User: What is the target, and where is its site?

Model: It is a DUF1659 domain-containing protein from Lactobacillaceae, possibly just one domain of it. The site spans a helical face, an exposed strand and the adjoining loops.

User: The binder is an antibody Fv, numbered sequentially along each chain.

Target: MQASFKANKLQLNGTSELHPNGYRRNFNNLIEKPEPTAVQSFAEAIASLTGEQIADGVLTTANNLQIA

Starting design: VH: EVQLVESGGALVQPGRSLRLSCAASGFTFSDLEMHWVRQAPGKGLEWVSGIKWFNNSIGYADSVKGRFTISRDNAKNSLYLQVNSLRAEDTALYYCVKEVMDTDDETYAVGISAYWGQGTLVTVSS VL: DIVMTQFPLSLPVTPGEPASISCRSSQSSPNSLLFLLIDWYLQKPGQSPQLLIYLGLMRASGVPDRFSGSGSGTDFTLKISRVEAEDVGVYYCMQLGFPSTFGQGTRLEIK

In silico complex, binder last:
Amino acid sequence: MQASFKANKLQLNGTSELHPNGYRRNFNNLIEKPEPTAVQSFAEAIASLTGEQIADGVLTTANNLQIA
Amino acid sequence: EVQLVESGGALVQPGRSLRLSCAASGFTFSDLEMHWVRQAPGKGLEWVSGIKWFNNSIGYADSVKGRFTISRDNAKNSLYLQVNSLRAEDTALYYCVKEVMDTDDETYAVGISAYWGQGTLVTVSS
Amino acid sequence: DIVMTQFPLSLPVTPGEPASISCRSSQSSPNSLLFLLIDWYLQKPGQSPQLLIYLGLMRASGVPDRFSGSGSGTDFTLKISRVEAEDVGVYYCMQLGFPSTFGQGTRLEIK
Repeated sequence: MQASFKANKLQLNGTSELHPNGYRRNFNNLIEKPEPTAVQSFAEAIASLTGEQIADGVLTTANNLQIA
Repeated sequence: EVQLVESGGALVQPGRSLRLSCAASGFTFSDLEMHWVRQAPGKGLEWVSGIKWFNNSIGYADSVKGRFTISRDNAKNSLYLQVNSLRAEDTALYYCVKEVMDTDDETYAVGISAYWGQGTLVTVSS
Repeated sequence: DIVMTQFPLSLPVTPGEPASISCRSSQSSPNSLLFLLIDWYLQKPGQSPQLLIYLGLMRASGVPDRFSGSGSGTDFTLKISRVEAEDVGVYYCMQLGFPSTFGQGTRLEIK
């Protein structure tokens, strides 16, 4: 069985004045194999642009499987 | 859809001043930044100034610091660039750029979009 | 200001083949936990520039998945897995931060 990259998505979880109990933002179309420090820098940049507080996130990788 | 229209470019002598304007239209939930970017005839892009929409944090390129002033007017949905003490090397097409979080829902972003105007031409010639 | 150096400056490509454009910064991020982030832009002939890659990680809305970015430290690359005729134009990298800076551009042309 062979696997090939299909897609990455990033969910950032945090809080804001409008959402003090939590919110999430989903970003599609990530590049393949993002480095962890680049993900951290991206999240910090989003926080600085929006004034939101970002706590953590989820990186989801989808792969195509060739079963035959 | 966001649209940007720049104005205020003209032919002027060195040492003069202009006020460039950028009128934005269209609705967005999440504005991120606005910038001025210029392109001299036949040359590449040069970032001039920017403002972060959330907190009005401002930056300038070294080549324009002290001479140019960026500002905004939220009521008119407009961005301005006051360009003072103009020099020949300031001759360029000046673009207004707006970056937004692309979303139907203020909590759920589906991507990032950047919108550019057609530019306004500043020519500085003796 | 950080200087961004692009190479090659001119890139002739046969349609259907891959292309690679490089960008090098004059300095790395002063924060060892943060990488220098790069936007990539394409300016097609007679048009305003358009965003391809945002904050080093994300394809902008509507950008095909044949465009990808990579890089670390001071060296960054934009890759096009299969060049199409609509991809002609000048590609710019831009380092993020105030003040931001553009590279000098890479002209992609069809042979």

How should I read the comparisons?

Model: Each round is compared with the parent, the best design so far. Every structure, and every gain, loss or tie, is a computed estimate rather than a measurement.

User: What happens with VH E33Y and VL M58Y?

Model: VH Glu33 rests against target Leu49, and VL Met58 against target Phe27, Asn28, Leu30 and Phe42. The pair ranks worse, so the parent stays. No reliable pose emerges; a rigid ring may fit poorly where flexible methionine sat, but either mutation could be responsible.

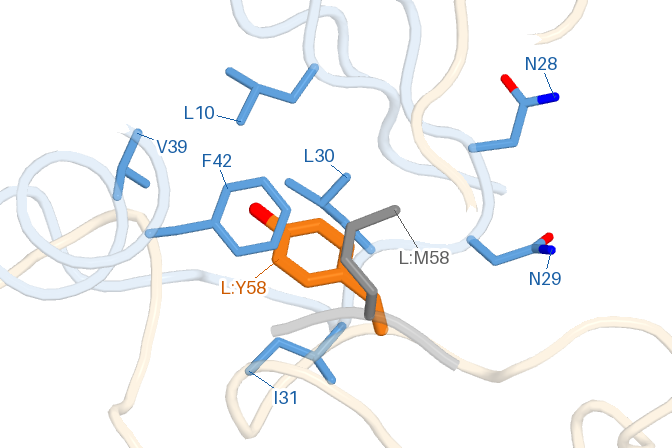
VL M58Y laid onto the parent's pose near target Leu30 and Phe42, with the old side chain gray, the new one orange and target residues blue. These views use one predicted model apiece and draw its polar contacts as dashes; the text follows the consensus of the predictions, so the two can differ.

User: How about VL L37V, L55W and L57F?

Model: VL Leu37 touches target Ser41, and VL Leu55 covers target Phe42, Ala45 and Ile46. VL Leu57 nestles among target Ile31, Ala38, Val39 and Phe42, with a backbone hydrogen bond to Ile31. Predicted binding is greatly reduced, and the set is dropped. The complex cannot be placed with confidence, perhaps because the aromatic rings crowd the helix.

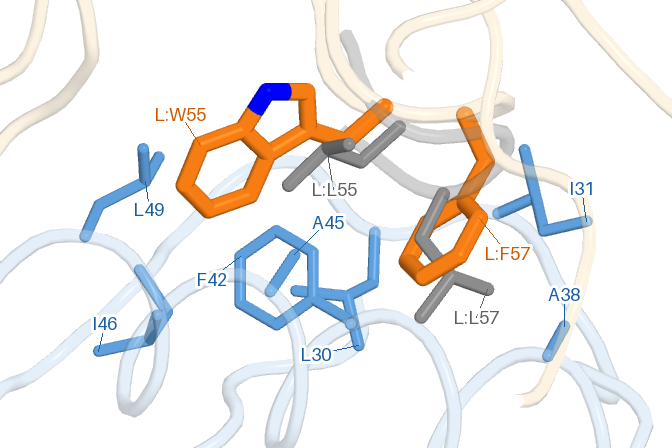
VL L57F and L55W with target Ile31, Phe42 and Ile46.

User: And VL L34H with R59V?

Model: VL Leu34 grazes target Gln40, Ser41 and Glu44, while VL Arg59 bonds backbone to backbone with target Asn29. Predicted binding is essentially unchanged, and neither is kept. Histidine remains peripheral, and valine preserves the bond, which probably needs no particular side chain.

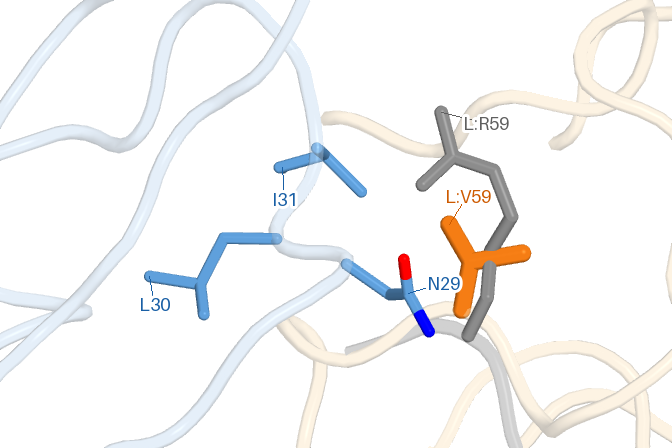
VL R59V beside target Asn29, Leu30 and Ile31.

User: What do VL Y54L and M58Q do?

Model: Framework residue VL Tyr54 leans on target Phe42, which VL Met58 also contacts. Predicted affinity decreases, so the parent stands. Leucine hardly reaches Phe42. Glutamine keeps most of methionine's neighbours and hydrogen-bonds to the target Asn28 backbone, and VH Lys52 gains a bond to target Ser48. Contacts with target Ile46 and Ala38 thin out, however, suggesting that the polar gains do not repay the lost hydrophobic packing.

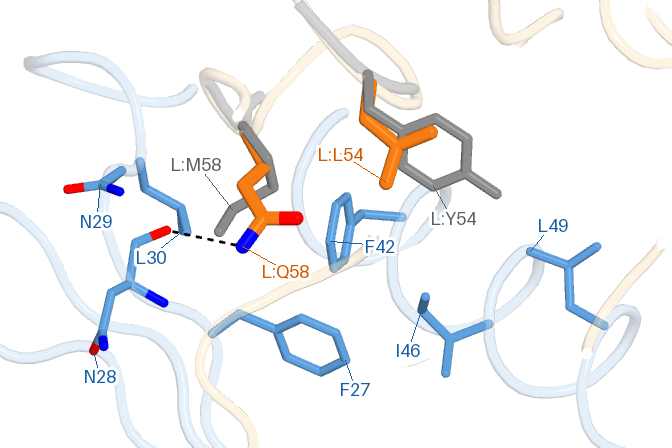
VL M58Q and Y54L with target Phe27, Asn28 and Phe42.

User: What about VH V110A?

Model: This CDR-H3 valine only brushes target Asn26 and Asn28. The mutant ranks better and becomes the parent. Alanine settles against target Arg25 and Phe27 and forms a backbone hydrogen bond with Asn26. Removing the branched side chain likely lets the loop approach the strand closely enough to pair with it.

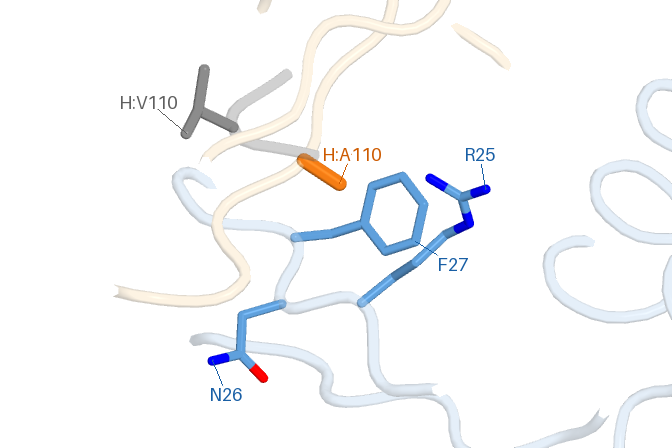
VH V110A beside target Arg25, Asn26 and Phe27.

User: How do VH S30R and S57Y fare?

Model: Neither serine has a lasting target contact. The ranking holds about level, and the parent is retained. VH Tyr57 still makes no steady contact. VH Arg30 lies against target Thr50 and forms a salt bridge with Glu52, but nearby target Arg25 is also positive and may offset that attraction.

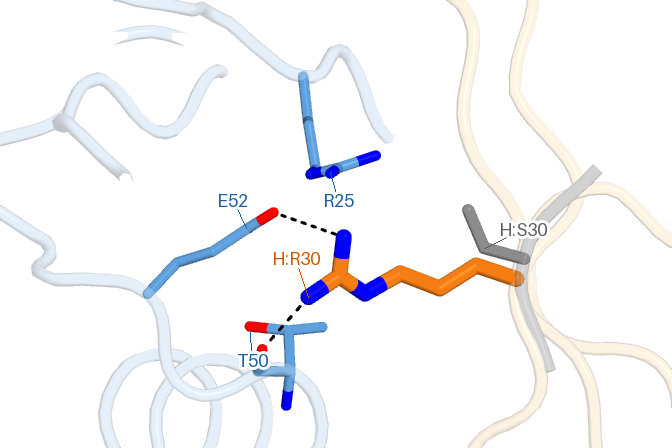
VH S30R with target Arg25, Thr50 and Glu52.

User: What comes of VH T107L with VL L57W?

Model: VH Thr107 has a backbone hydrogen bond with target Asn26, and VL Leu57 fills the hollow between target Leu30, Ile31, Ala38, Val39 and Phe42. By the model, this variant is much less likely to bind, and it is discarded. It has no dependable pose. As with phenylalanine earlier, the ring may be too large for the hollow, though neither was tested alone.

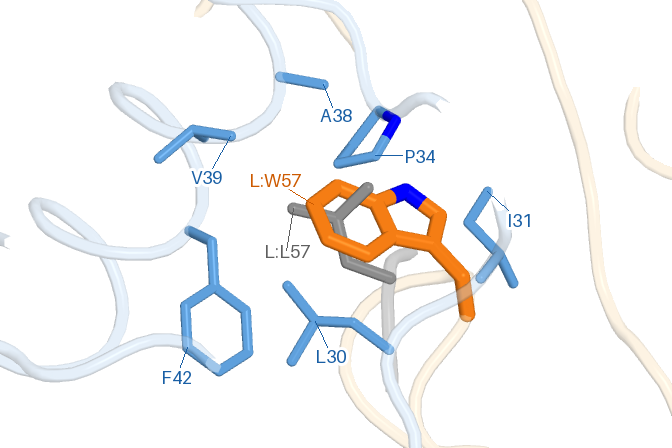
VL L57W with target Leu30, Ile31, Val39 and Phe42.

User: Suppose VH S30R is combined with VH Y108G and VL L57I?

Model: VH Ser30 has no stable partner, and VL Leu57 occupies that hollow. VH Tyr108 lies along target Arg24 and pairs its backbone with Asn26. Predicted affinity increases, and all three carry forward. Arginine again reaches target Glu52, isoleucine keeps leucine's contacts, and glycine gives up Arg24 while holding the backbone bond. A more pliable loop or a snugger fit in the hollow might explain it, but the credit cannot be divided.

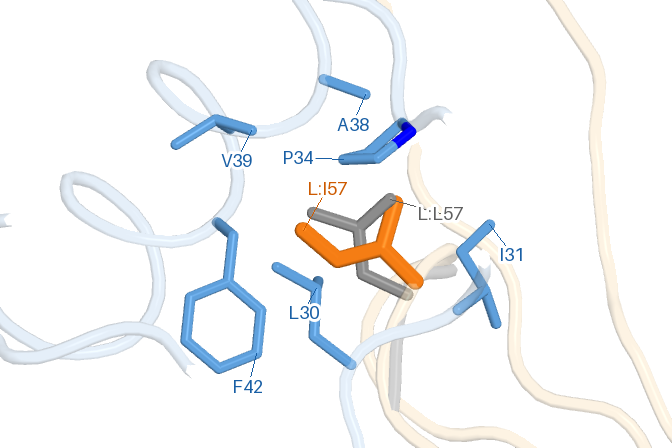
VL L57I among target Leu30, Ile31, Ala38, Val39 and Phe42.

User: And VH R30I with VL I57L?

Model: VH Arg30 holds the salt bridge to target Glu52, and VL Ile57 sits in the hollow. The result ranks worse, so both parent residues stay. VH Ile30 only skims the target, while VL Leu57 keeps the hollow's contacts and adds target Pro34. The missing salt bridge is a plausible cause, but arginine brought no clear gain when first tried, so isoleucine's shape may matter too.

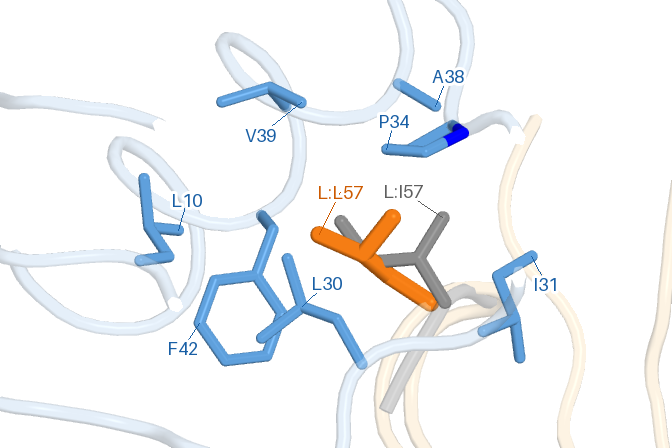
VL I57L with target Ile31, Pro34 and Phe42.

User: What about VH M101L and A109D?

Model: VH Met101 presses against target Arg25 and Phe27, and VH Ala109 lightly touches target Asn26 and Asn28. Predicted binding is improved, making this the parent. Leucine keeps methionine's partners, and aspartate hydrogen-bonds to Asn28, possibly steadying the loop along the strand. Elsewhere, VL Arg59 gains packing against target Asn29 and VH Glu33 leaves target Leu49.

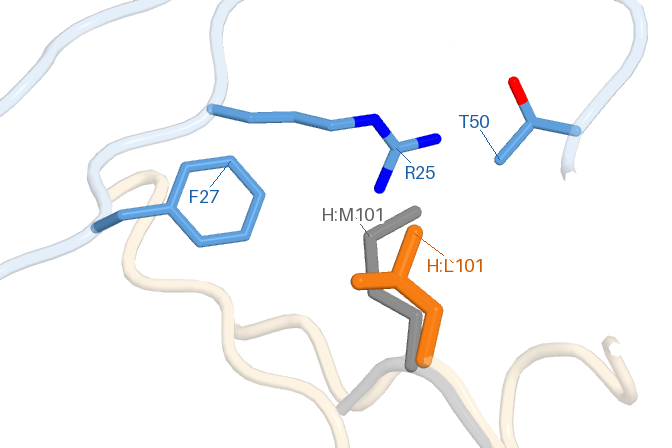
VH M101L with target Arg25, Phe27 and Thr50.

User: What follows from VH D109G and VL L37V?

Model: VH Asp109 makes that Asn28 bond, and VL Leu37 meets target Ser41. The model finds this pair less likely to bind, and it is set aside. Valine still meets Ser41, but glycine loses the bond, and VH Thr107 and Gly108 release target Asn26. Despite added contacts at target Leu49 and Thr50, this suggests that aspartate helps anchor the loop.

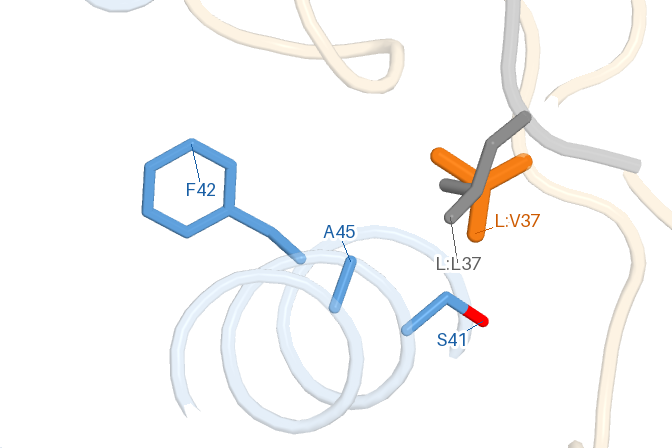
VL L37V with target Ser41, Phe42 and Ala45.

User: Does VH F54H change anything?

Model: VH Phe54 covers target Thr50 and Gly51 at the helix's end. Predicted affinity stays about the same, and phenylalanine remains. Histidine covers the same residues, so a more polar ring appears to serve similarly here.

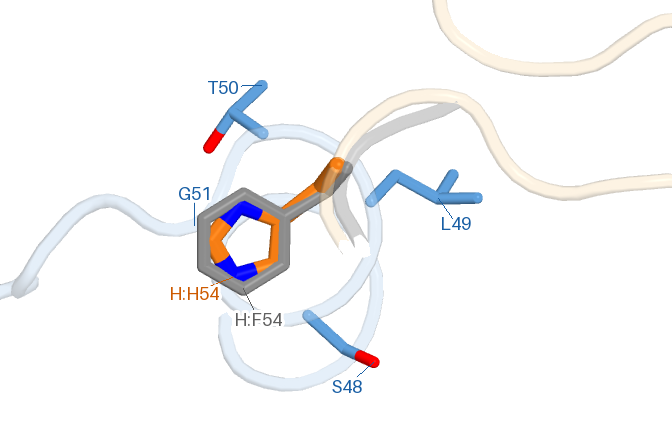
VH F54H beside target Thr50 and Gly51.

User: And VL L33E with F35Y?

Model: VL Leu33 scarcely touches target Glu44, and VL Phe35 rests on target Ala38. The variant roughly ties with the parent and is not adopted. Glutamate has no steady contact, and tyrosine just grazes target Thr37 and Ser41, while VH gains contacts around target Leu49 to Glu52. These CDR-L1 side chains probably contribute little.

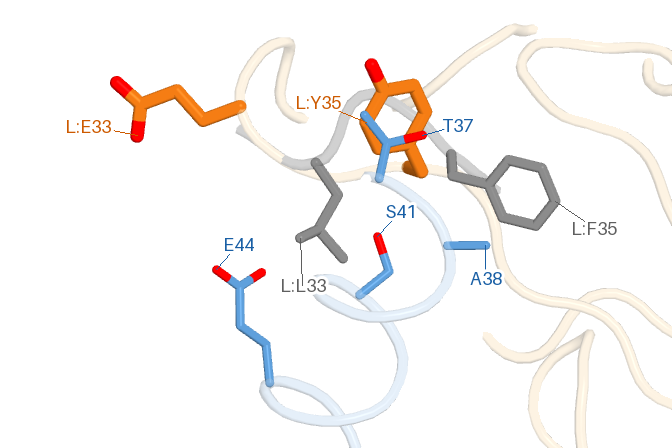
VL F35Y and L33E with target Thr37, Ala38, Ser41 and Glu44.

User: How about VH L101P and G108T?

Model: VH Leu101 sits against target Arg25 and Phe27, and VH Gly108 pairs with the target Asn26 backbone. Predicted affinity decreases sharply, so both are dropped. No trustworthy pose remains. Proline restricts the backbone and threonine branches close to it, so either could distort CDR-H3.

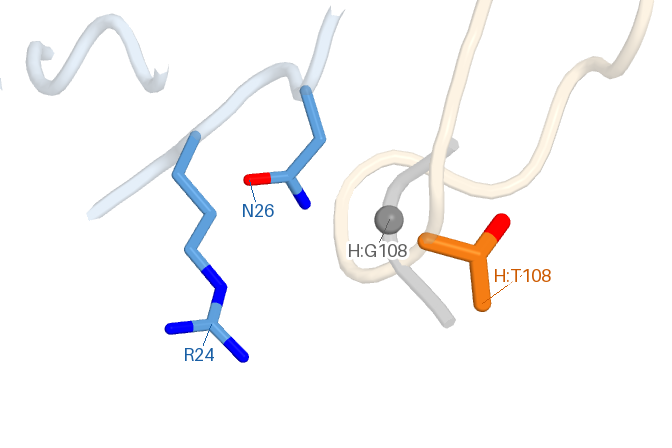
VH G108T near target Arg24 and Asn26.

User: What does VH L32H do?

Model: VH Leu32 makes a hydrophobic contact with target Leu49. The mutant ranks far worse, and leucine stays. Histidine finds no steady partner, VH Arg30 loses its salt bridge, and VH Phe54 slips off target Thr50. New CDR-H3 contacts with target Ile46 and Arg25 do not compensate. The leucine pairing apparently holds this end of the interface in place.

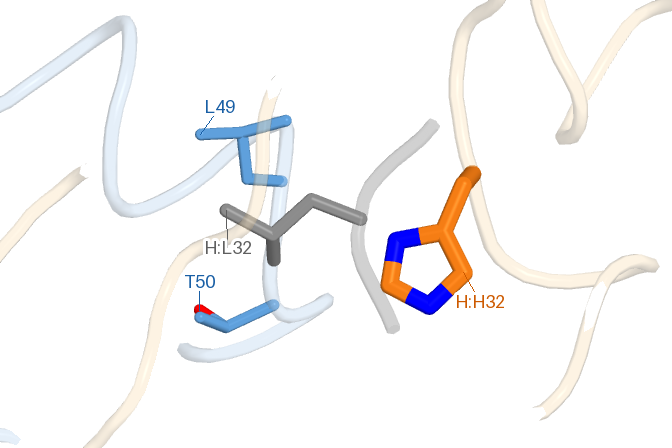
VH L32H near target Leu49 and Thr50.

User: And VH G108A with VL S61V?

Model: VH Gly108 bonds to target Asn26, while VL Ser61 is at the fringe of target Asn29. Predicted binding is strongly reduced, leaving the parent in place. Valine has no lasting contact, and both VH Ala108 and Thr107 lack their Asn26 bonds, although VH Asp104 gains a salt bridge to target Arg25. Lost strand pairing is the likely cost. Size alone cannot explain it, since tyrosine at 108 made the bond in an earlier parent.

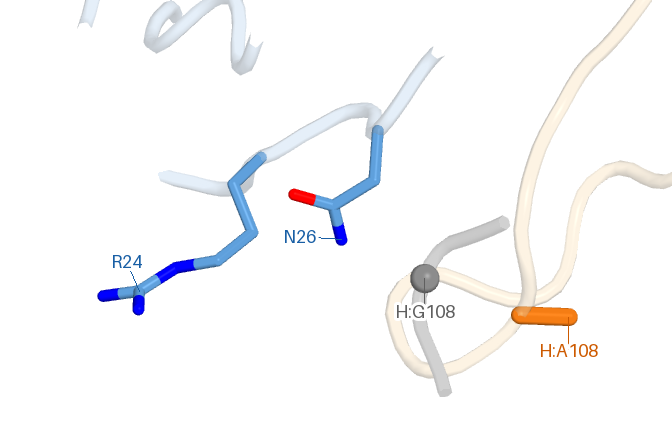
VH G108A near target Arg24 and Asn26.

User: What about VH E99I and VL F35K?

Model: VH Glu99 has no consistent target contact, and VL Phe35 lies against target Ala38. This pair ranks better and is kept. Isoleucine also stays off the target, and lysine merely brushes target Ser41, so their own contacts do not explain the gain. The effect may be indirect: VH Thr103 now meets target Tyr23, and VH Arg30 and Glu33 add contacts with target Thr50 and Leu49, though VL Arg59 loses its packing against target Asn29.

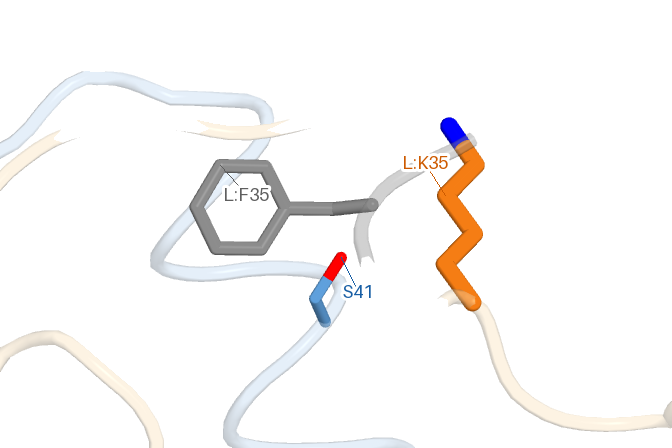
VL F35K near target Ser41, with the old binder laid onto the new pose.

User: Which design is best overall?

Model: That last one, which ranks far better than the start and has a confidently predicted interface. It carries VH S30R, E99I, M101L, Y108G, A109D and V110A, plus VL F35K and L57I.

Final design: VH: EVQLVESGGALVQPGRSLRLSCAASGFTFRDLEMHWVRQAPGKGLEWVSGIKWFNNSIGYADSVKGRFTISRDNAKNSLYLQVNSLRAEDTALYYCVKIVLDTDDETGDAGISAYWGQGTLVTVSS VL: DIVMTQFPLSLPVTPGEPASISCRSSQSSPNSLLKLLIDWYLQKPGQSPQLLIYLGIMRASGVPDRFSGSGSGTDFTLKISRVEAEDVGVYYCMQLGFPSTFGQGTRLEIK

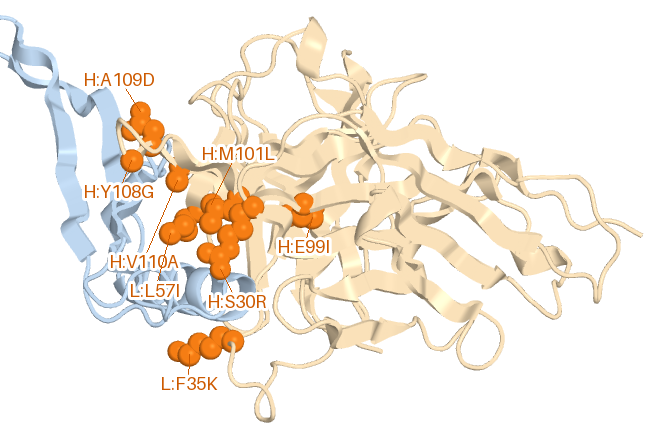
The whole final complex, with the target pale blue, the binder pale orange and side chains that differ from the start as orange spheres.

User: So what does this target want from a binder?

Model: The predictions favor hydrophobic cover for the helix and backbone pairing along the strand. Around target Phe42, that means VL Tyr54, Leu55 and Met58, with a branched aliphatic residue at VL 57 in the hollow beside target Ile31. VH Leu32 should meet target Leu49, with VH Arg30 reaching target Glu52 and either phenylalanine or histidine at VH 54.

Along the strand, they favor a small alanine at VH 110, glycine at VH 108 and intact backbone bonds to target Asn26. VH Asp109 supplies a hydrogen bond to target Asn28, and VH Leu101 an aliphatic contact with target Arg25 and Phe27. VL 33 to 35 and VL 59 appear more tolerant.

The clearest thing to avoid is histidine at VH 32. Aromatic rings at VL 55, 57 or 58, proline at VH 101, and replacing VH Gly108 or Asp109 also look unfavorable, though that evidence comes from combined mutations.